# A nanobody's interface with a PEGA domain-containing protein

The target is a PEGA domain-containing protein from Rhodocyclales.

Target sequence: MLSLAGAPGSAAHAAPSRAFPEDARKTTMTFASAGTVLVDDEPASLSPGAQIRNTYNRIVLPSHIRGEYKVRVKFDKHGQIHRVWILTPEEAAIPDPKR

Starting nanobody, numbered sequentially along the chain: EVQLVESGGGLVQPGGSLRLSCAASGFTFSNFIMGWFRQAPGQEREFVALIRGISGTTDYSDSAKGRFTISRDNAKNTVYLQMNSLKPEDTGVYFCAAGRLGADGTDPSNVVYWGQGTQVTVSS

This is the structural model for those sequences.
């Protein structure tokens, strides 16, 4: 969350503040052609109800996004990708919770 | 329920071989990085070997390279560790480990599921 109090020139580009589940861990994901998804360069499967949210917290389809992104990812109990948040630079700087 | 069940440990003389097995259930095996860690008395758990689910890419600790081979059979939900040229320094409890993609699988704090361990003792 960006503070606006007493700070001239506070960033006008701040993404929405959002909370992440404690089990949503940072990693790098690649969205390739034909809906192929890699987690840290390893192929991975999406769950049937998977949701991918961009930096504005809007849901995007995996086929509509390309490239490599810093994300937080939550897996389901079967090990499939279930929730993905594409991170802003500010969000990416926040470390994972200790186990 | 998730289970990781190790087997194949035992007592072996220096220079000998053992093959460890870990049977997994209760999760989608191919979506996990499977690995082995070991713990000697008075020491922290240390990484031995890992293997990725779909690519099959492996990584080994310096002490394991050239002597140990990790493999997996996704049809049987089983990961193996072939240990050759065993030394007394290899003595310890060997734990099967399941790690999530996108985490450093060599770091035990990133392991999601642990087995109960199997004892390996290398002694004359």
């Amino acid at each position: 969350m960006l503070s606006l109090a007493g700070a001239p020139g506070s960033a006008a580009h701040a993404a929405p503040s959002r909370a992440f589940p404690e089990d949503a861990r940072k990693t790098t994901m690649t969205f390739a052609s034909a809906g192929t998804v890699l987690v840290d360069d390893e192929p991975a499967s999406l769950s049937p109800g998977a949701q991918i949210r961009n930096t504005y917290n809007r849901i995007v389809l995996p086929s509509h996004i390309r490239g490599e992104y810093k994300v937080r990812v939550k897996f389901d109990k079967h090990g499939q990708i279930h929730r993905v948040w594409i991170l802003t630079p500010e969000e990416a700087a926040i470390p994972d919770p200790k186990r | 329920e998730v289970q990781l069940v190790e087997s194949g440990g035992g007592l072996v003389q220096p220079g000998g071989s053992l093959r460890l097995s870990c049977a997994a259930s209760g999760f989608t095996f191919s979506n996990f990085i499977m690995g082995w860690f070991r713990q000697a008395p008075g020491q922290e758990r240390e990484f031995v070997a890992l293997i990725r689910g779909i690519s099959g890419t492996t990584d080994y600790s310096d002490s394991a390279k050239g002597r140990f081979t990790i493999s997996r059979d996704n049809a049987k939900n089983t990961v193996y560790l072939q240990m050759n040229s065993l030394k007394p320094e290899d003595t310890g409890v060997y734990f099967c480990a399941a790690g999530r993609l996108g985490a450093d699988g060599t770091d035990p704090s990133n392991v999601v599921y642990w087995g109960q361990g199997t004892q390996v003792t290398v002694s004359s």

All structures and outcomes here are computed predictions, and no binding has been measured.

## CDR2 and target Glu42

The first step, Ser55Ala, gives a far worse predicted binder than the parent, meaning the best design so far. Binder Ser55 hydrogen-bonds to target Glu42 through both backbone and side chain, whereas the alanine variant has no reliable pose. Losing the hydroxyl, a good partner for a carboxylate, is the likely cause.

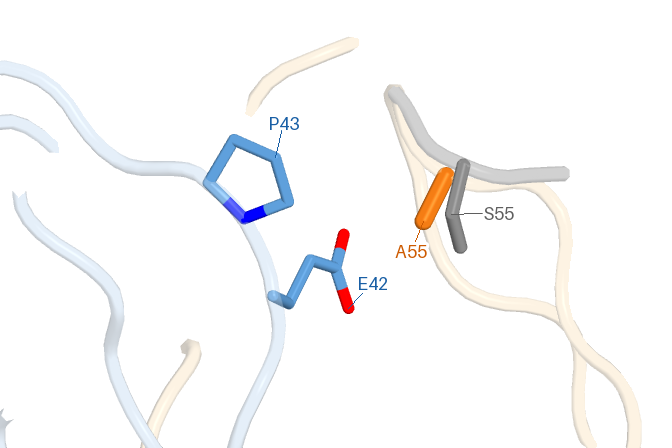
Ser55Ala beside target Glu42 and Pro43, with the old side chain gray, the new one orange and target residues blue. Only one of the repeated predictions is pictured each time, with dashes for its possible hydrogen bonds; the discussion ignores those that don't recur across predictions.

For Ile54Lys, predicted affinity is compromised. Binder Ile54 rests against target Pro43 while its backbone bonds to Glu42. Lysine might seem suited to the nearby acid, but the variant cannot be placed with confidence, suggesting that nonpolar contact with the proline matters more. The starting design remains the parent.

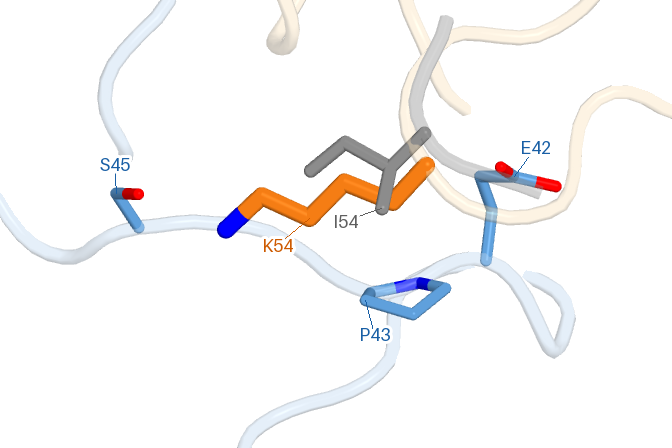
Ile54Lys with target Glu42, Pro43 and Ser45.

## CDR1 and target His78

The Phe27Thr variant is predicted to engage the target more strongly than the parent does. Phenylalanine only grazes target Lys77 and His78, while the small, polar threonine hydrogen-bonds to His78. Binder Tyr113 also gains a bond to the backbone of target Lys77, although binder Ile54 loses its bond to target Glu42 and binder Leu101 slips off target Val39 and Glu42. The new bonds apparently outweigh the losses, and Thr27 is carried forward.

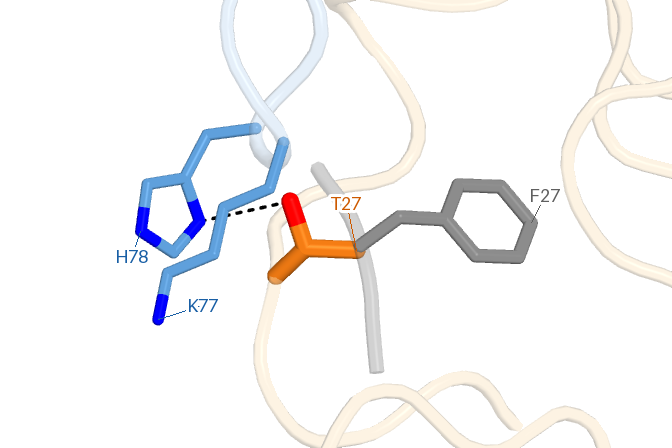
Phe27Thr with target Lys77 and His78.

Asn31His brings essentially no change in predicted binding. Both binder residues bond to the backbone of target His78 and lie against His78 and Gly79. Histidine gives up a hydrogen bond to target Ser45 and adds contact with Gln80, perhaps an even trade. The parent keeps Asn31.

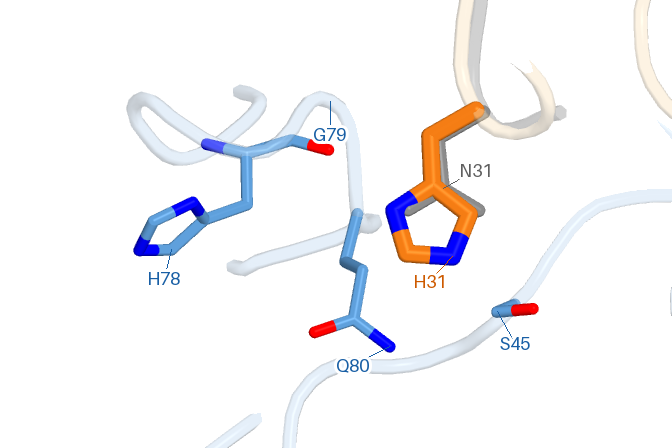
Asn31His among target Ser45, His78, Gly79 and Gln80.

## Around target Ala44 and Ser45

With Leu101Tyr, modelled affinity is severely compromised. Leu101, in the binder's CDR3, sits against target Ala44 and Phe75, and no convincing complex emerges with tyrosine. A larger, rigid ring with a polar tip probably fits this hydrophobic patch poorly.

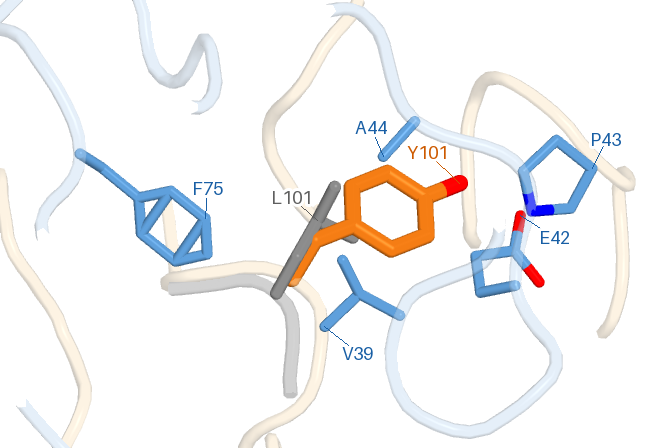
Leu101Tyr laid onto the parent's pose, with target Val39, Glu42, Pro43, Ala44 and Phe75.

The Asn31Arg variant is expected to engage the target far less strongly than the parent. Asparagine bonds to target Ser45 and the His78 backbone, but arginine's contacts cannot be assigned. Since histidine is tolerated without the Ser45 bond, arginine's length or positive charge is the likelier difficulty. Asn31 stays.

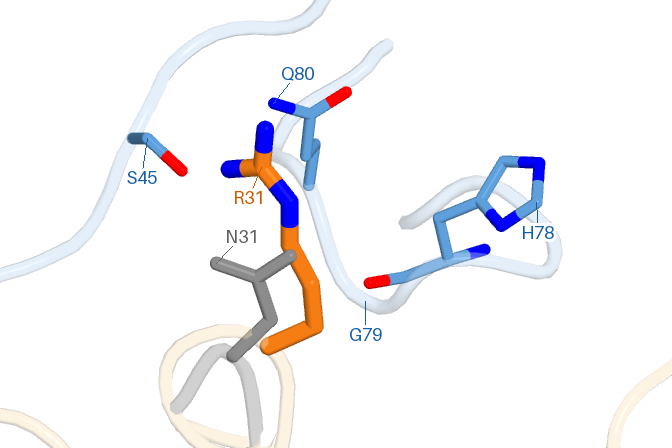
Asn31Arg laid onto the parent's pose, with target Ser45, His78, Gly79 and Gln80.

## The charges at target Arg99 and Glu42

Asn110Leu makes a worse binder in the prediction. Binder Asn110 only brushes target Arg99, and the variant's pose is uncertain, so contacts do not explain the loss. A nonpolar side chain may be ill suited to these charged surroundings.

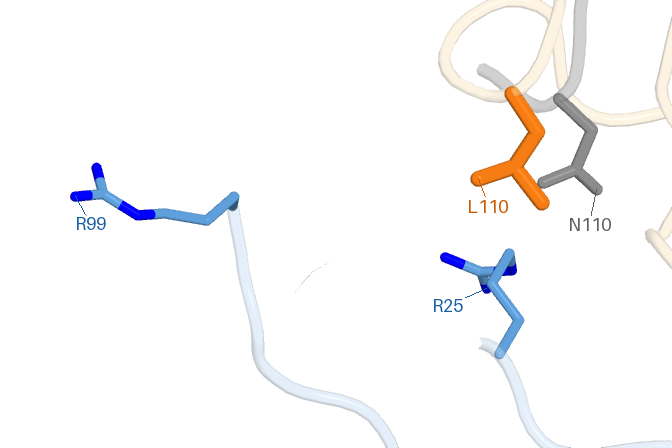
Asn110Leu with target Arg25 and Arg99.

Computed affinity falls steeply for Ser55Asp. Serine's hydrogen bonding to target Glu42 gives way to an unresolved binding mode. Aspartate would put one carboxylate beside another and, like alanine, lacks the hydroxyl donor that this position seems to need.

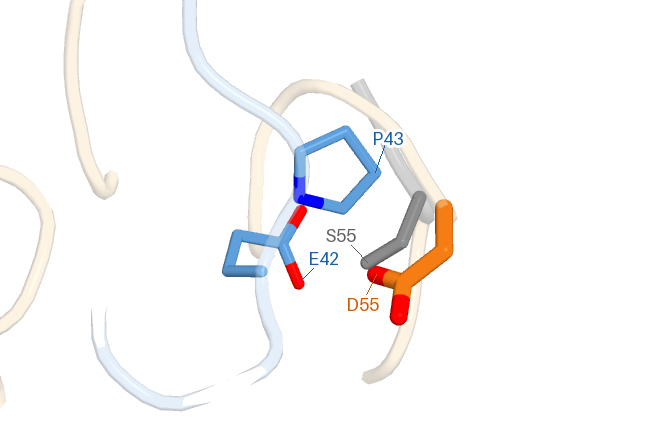
Ser55Asp laid onto the parent's pose, with target Glu42 and Pro43.

The Asn110Gly variant is modelled as engaging the target much more weakly than the parent. It has no dependable pose, and asparagine's glancing contact with target Arg99 hardly accounts for so large an effect. Glycine may make CDR3 too flexible. The parent still carries only Phe27Thr.

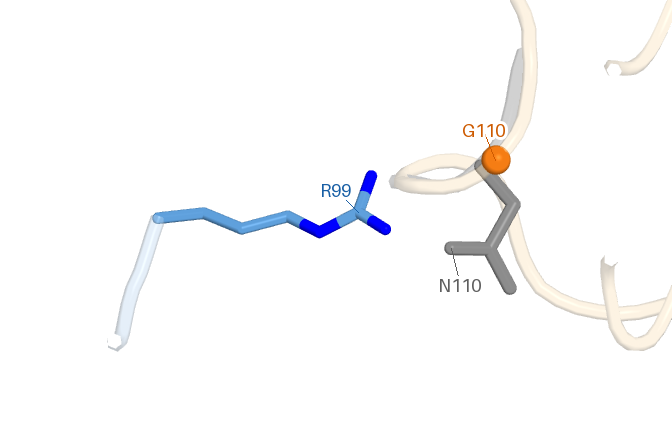
Asn110Gly laid onto the parent's pose, with target Arg99.

Arg52Lys yields a better predicted binder. Either side chain lies against target Glu42 and offers a positive charge, and the new contact appears elsewhere, in a hydrogen bond from the backbone of binder Gly26 to target His78. Local contacts leave the gain unexplained, though the slimmer lysine may let the binder settle differently. Lys52 joins the parent.

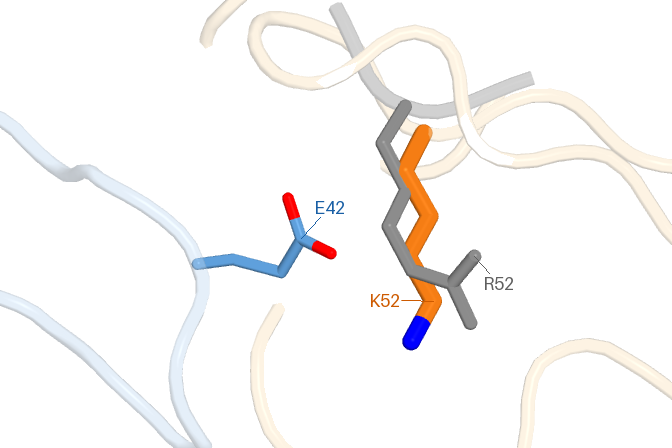
Arg52Lys with target Glu42.

## CDR3 and target Phe75

For Leu101Gln, predicted affinity is greatly reduced. In this parent, leucine touches target Val39, Ala44 and Phe75, while the polar glutamine retains only Phe75. Together with the tyrosine step, this suggests that the patch selects for both aliphatic character and moderate size. Leu101 stays.

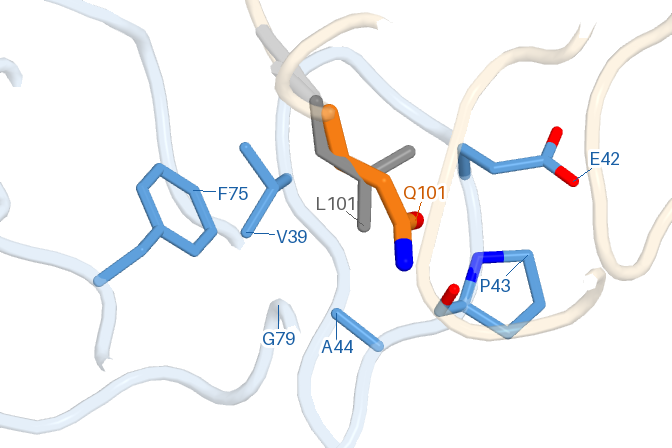
Leu101Gln with target Val39, Glu42, Pro43, Ala44, Phe75 and Gly79.

The Arg100Tyr variant is predicted to hold the target more tightly than the parent does. Binder Arg100 contacts target Phe75 but brings positive charge close to target Arg25 and Arg99. Tyrosine keeps the Phe75 contact, reaches target Gly79 and hydrogen-bonds to the Asp76 backbone, while binder Ala103 comes to rest against target Arg25. Both relief of repulsion and a closer fit may contribute, and Tyr100 is carried forward.

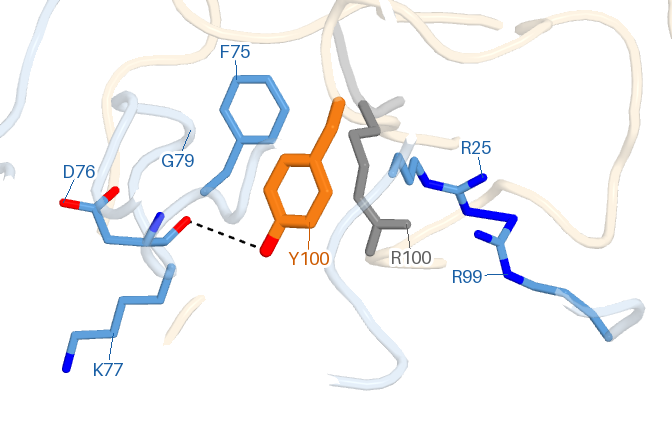
Arg100Tyr with target Arg25, Phe75, Asp76, Lys77, Gly79 and Arg99.

Tyr100Leu gives a worse modelled binder than this new parent. Leucine still meets target Phe75 but loses the Gly79 contact and the Asp76 bond. Because leucine is also neutral, tyrosine's ring and hydroxyl appear to offer something beyond the removal of charge.

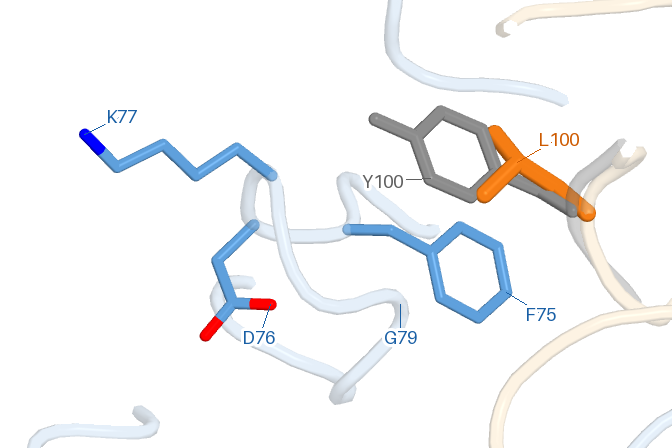
Tyr100Leu with target Phe75, Asp76, Lys77 and Gly79.

## CDR3 beside target Arg25 and Arg99

Expected affinity is heavily compromised by Ser109Trp. Binder Ser109 scarcely reaches target Arg99, and the variant finds no well-defined placement. The contacts give no clear cause, but the bulky indole may crowd the interface or distort the loop. Ser109 is retained.

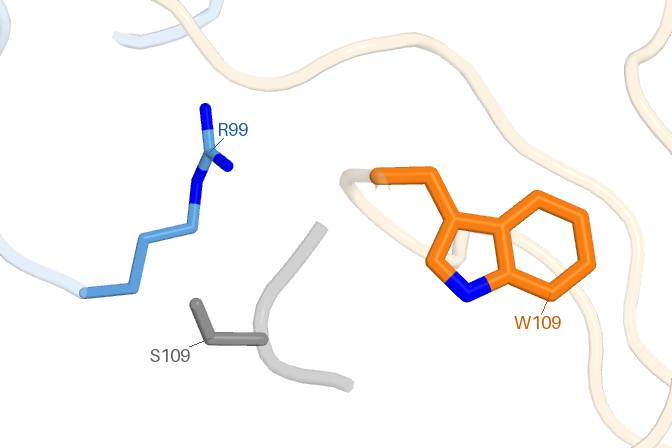
Ser109Trp laid onto the parent's pose, with target Arg99.

The Asn110Glu variant is predicted to engage the target about as strongly as the parent. By this step, binder Asn110 hydrogen-bonds to target Arg25. Glutamate forms salt bridges with target Arg25 and Arg99, but binder Ala103 loses its contact with Arg25. That loss, and the cost of stripping water from charged groups, may cancel the attraction. The parent keeps Asn110.

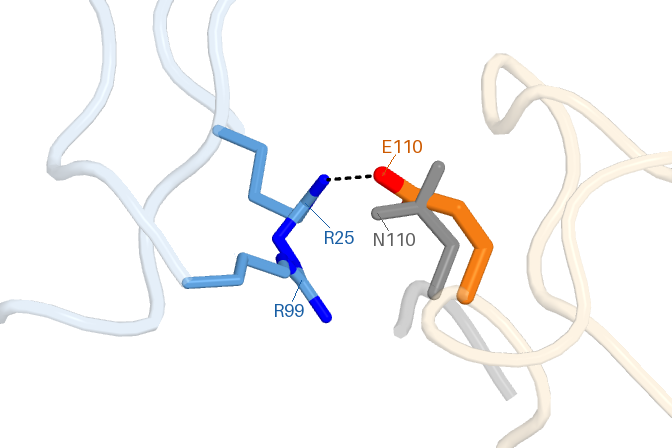
Asn110Glu with target Arg25 and Arg99.

## CDR1 over target His78 and Gly79

Phe32Glu produces a far worse predicted binder. The ring of binder Phe32 covers target His78 and Gly79, whereas the glutamate variant has no trustworthy pose. A carboxylate presumably cannot replace that broad, nonpolar face, even with target Lys77 in the same loop.

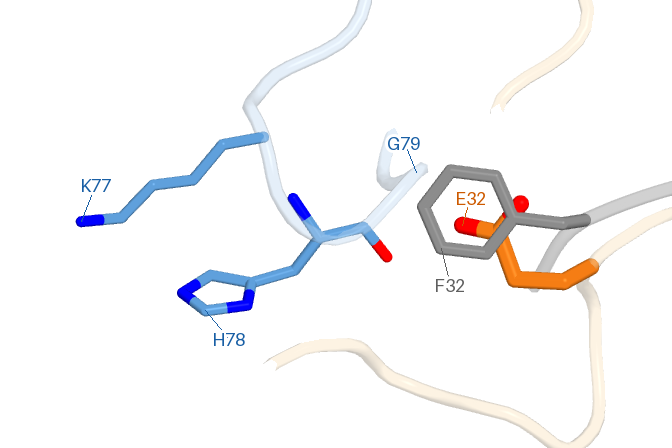
Phe32Glu laid onto the parent's pose, with target Lys77, His78 and Gly79.

## The whole interface

The best design in the series is Phe27Thr+Arg52Lys+Arg100Tyr. It is predicted to bind far better than the starting nanobody, through a confidently modelled interface that also includes a salt bridge from binder framework residue Glu1 to target Lys77.

Final sequence: EVQLVESGGGLVQPGGSLRLSCAASGTTFSNFIMGWFRQAPGQEREFVALIKGISGTTDYSDSAKGRFTISRDNAKNTVYLQMNSLKPEDTGVYFCAAGYLGADGTDPSNVVYWGQGTQVTVSS

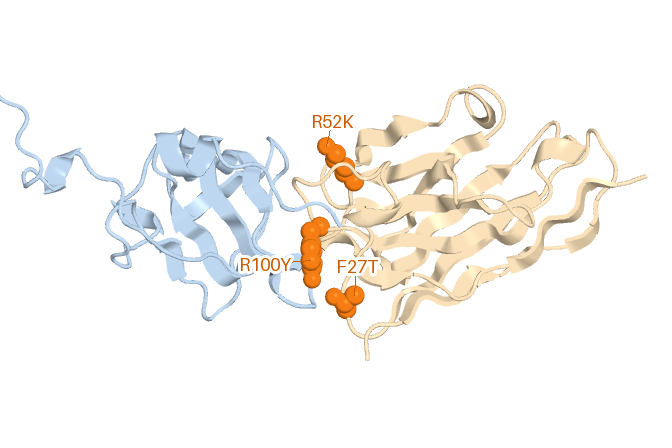
The final complex, with the target pale blue, the binder pale orange and side chains that differ from the start as orange spheres.

Around target Phe75, the predictions favor an aliphatic leucine at binder position 101 and a tyrosine at 100 that combines packing with a bond to the target backbone. Along the target's His78 loop, they favor a small hydrogen-bonding threonine at binder position 27, an aromatic ring at 32, and asparagine or histidine at 31. Near target Glu42 and Pro43, the preferred binder residues are lysine at 52, nonpolar isoleucine at 54 and hydroxyl-bearing serine at 55. Facing the target's arginines, the binder fares best with a small serine at 109 and a polar asparagine or glutamate at 110.

The predictions disfavor arginine at binder positions 31 and 100, lysine at 54, acids at 32 and 55, and a bulkier or more polar residue at 101. Lightly contacting positions also call for care, since tryptophan at 109 and leucine or glycine at 110 all weaken predicted binding.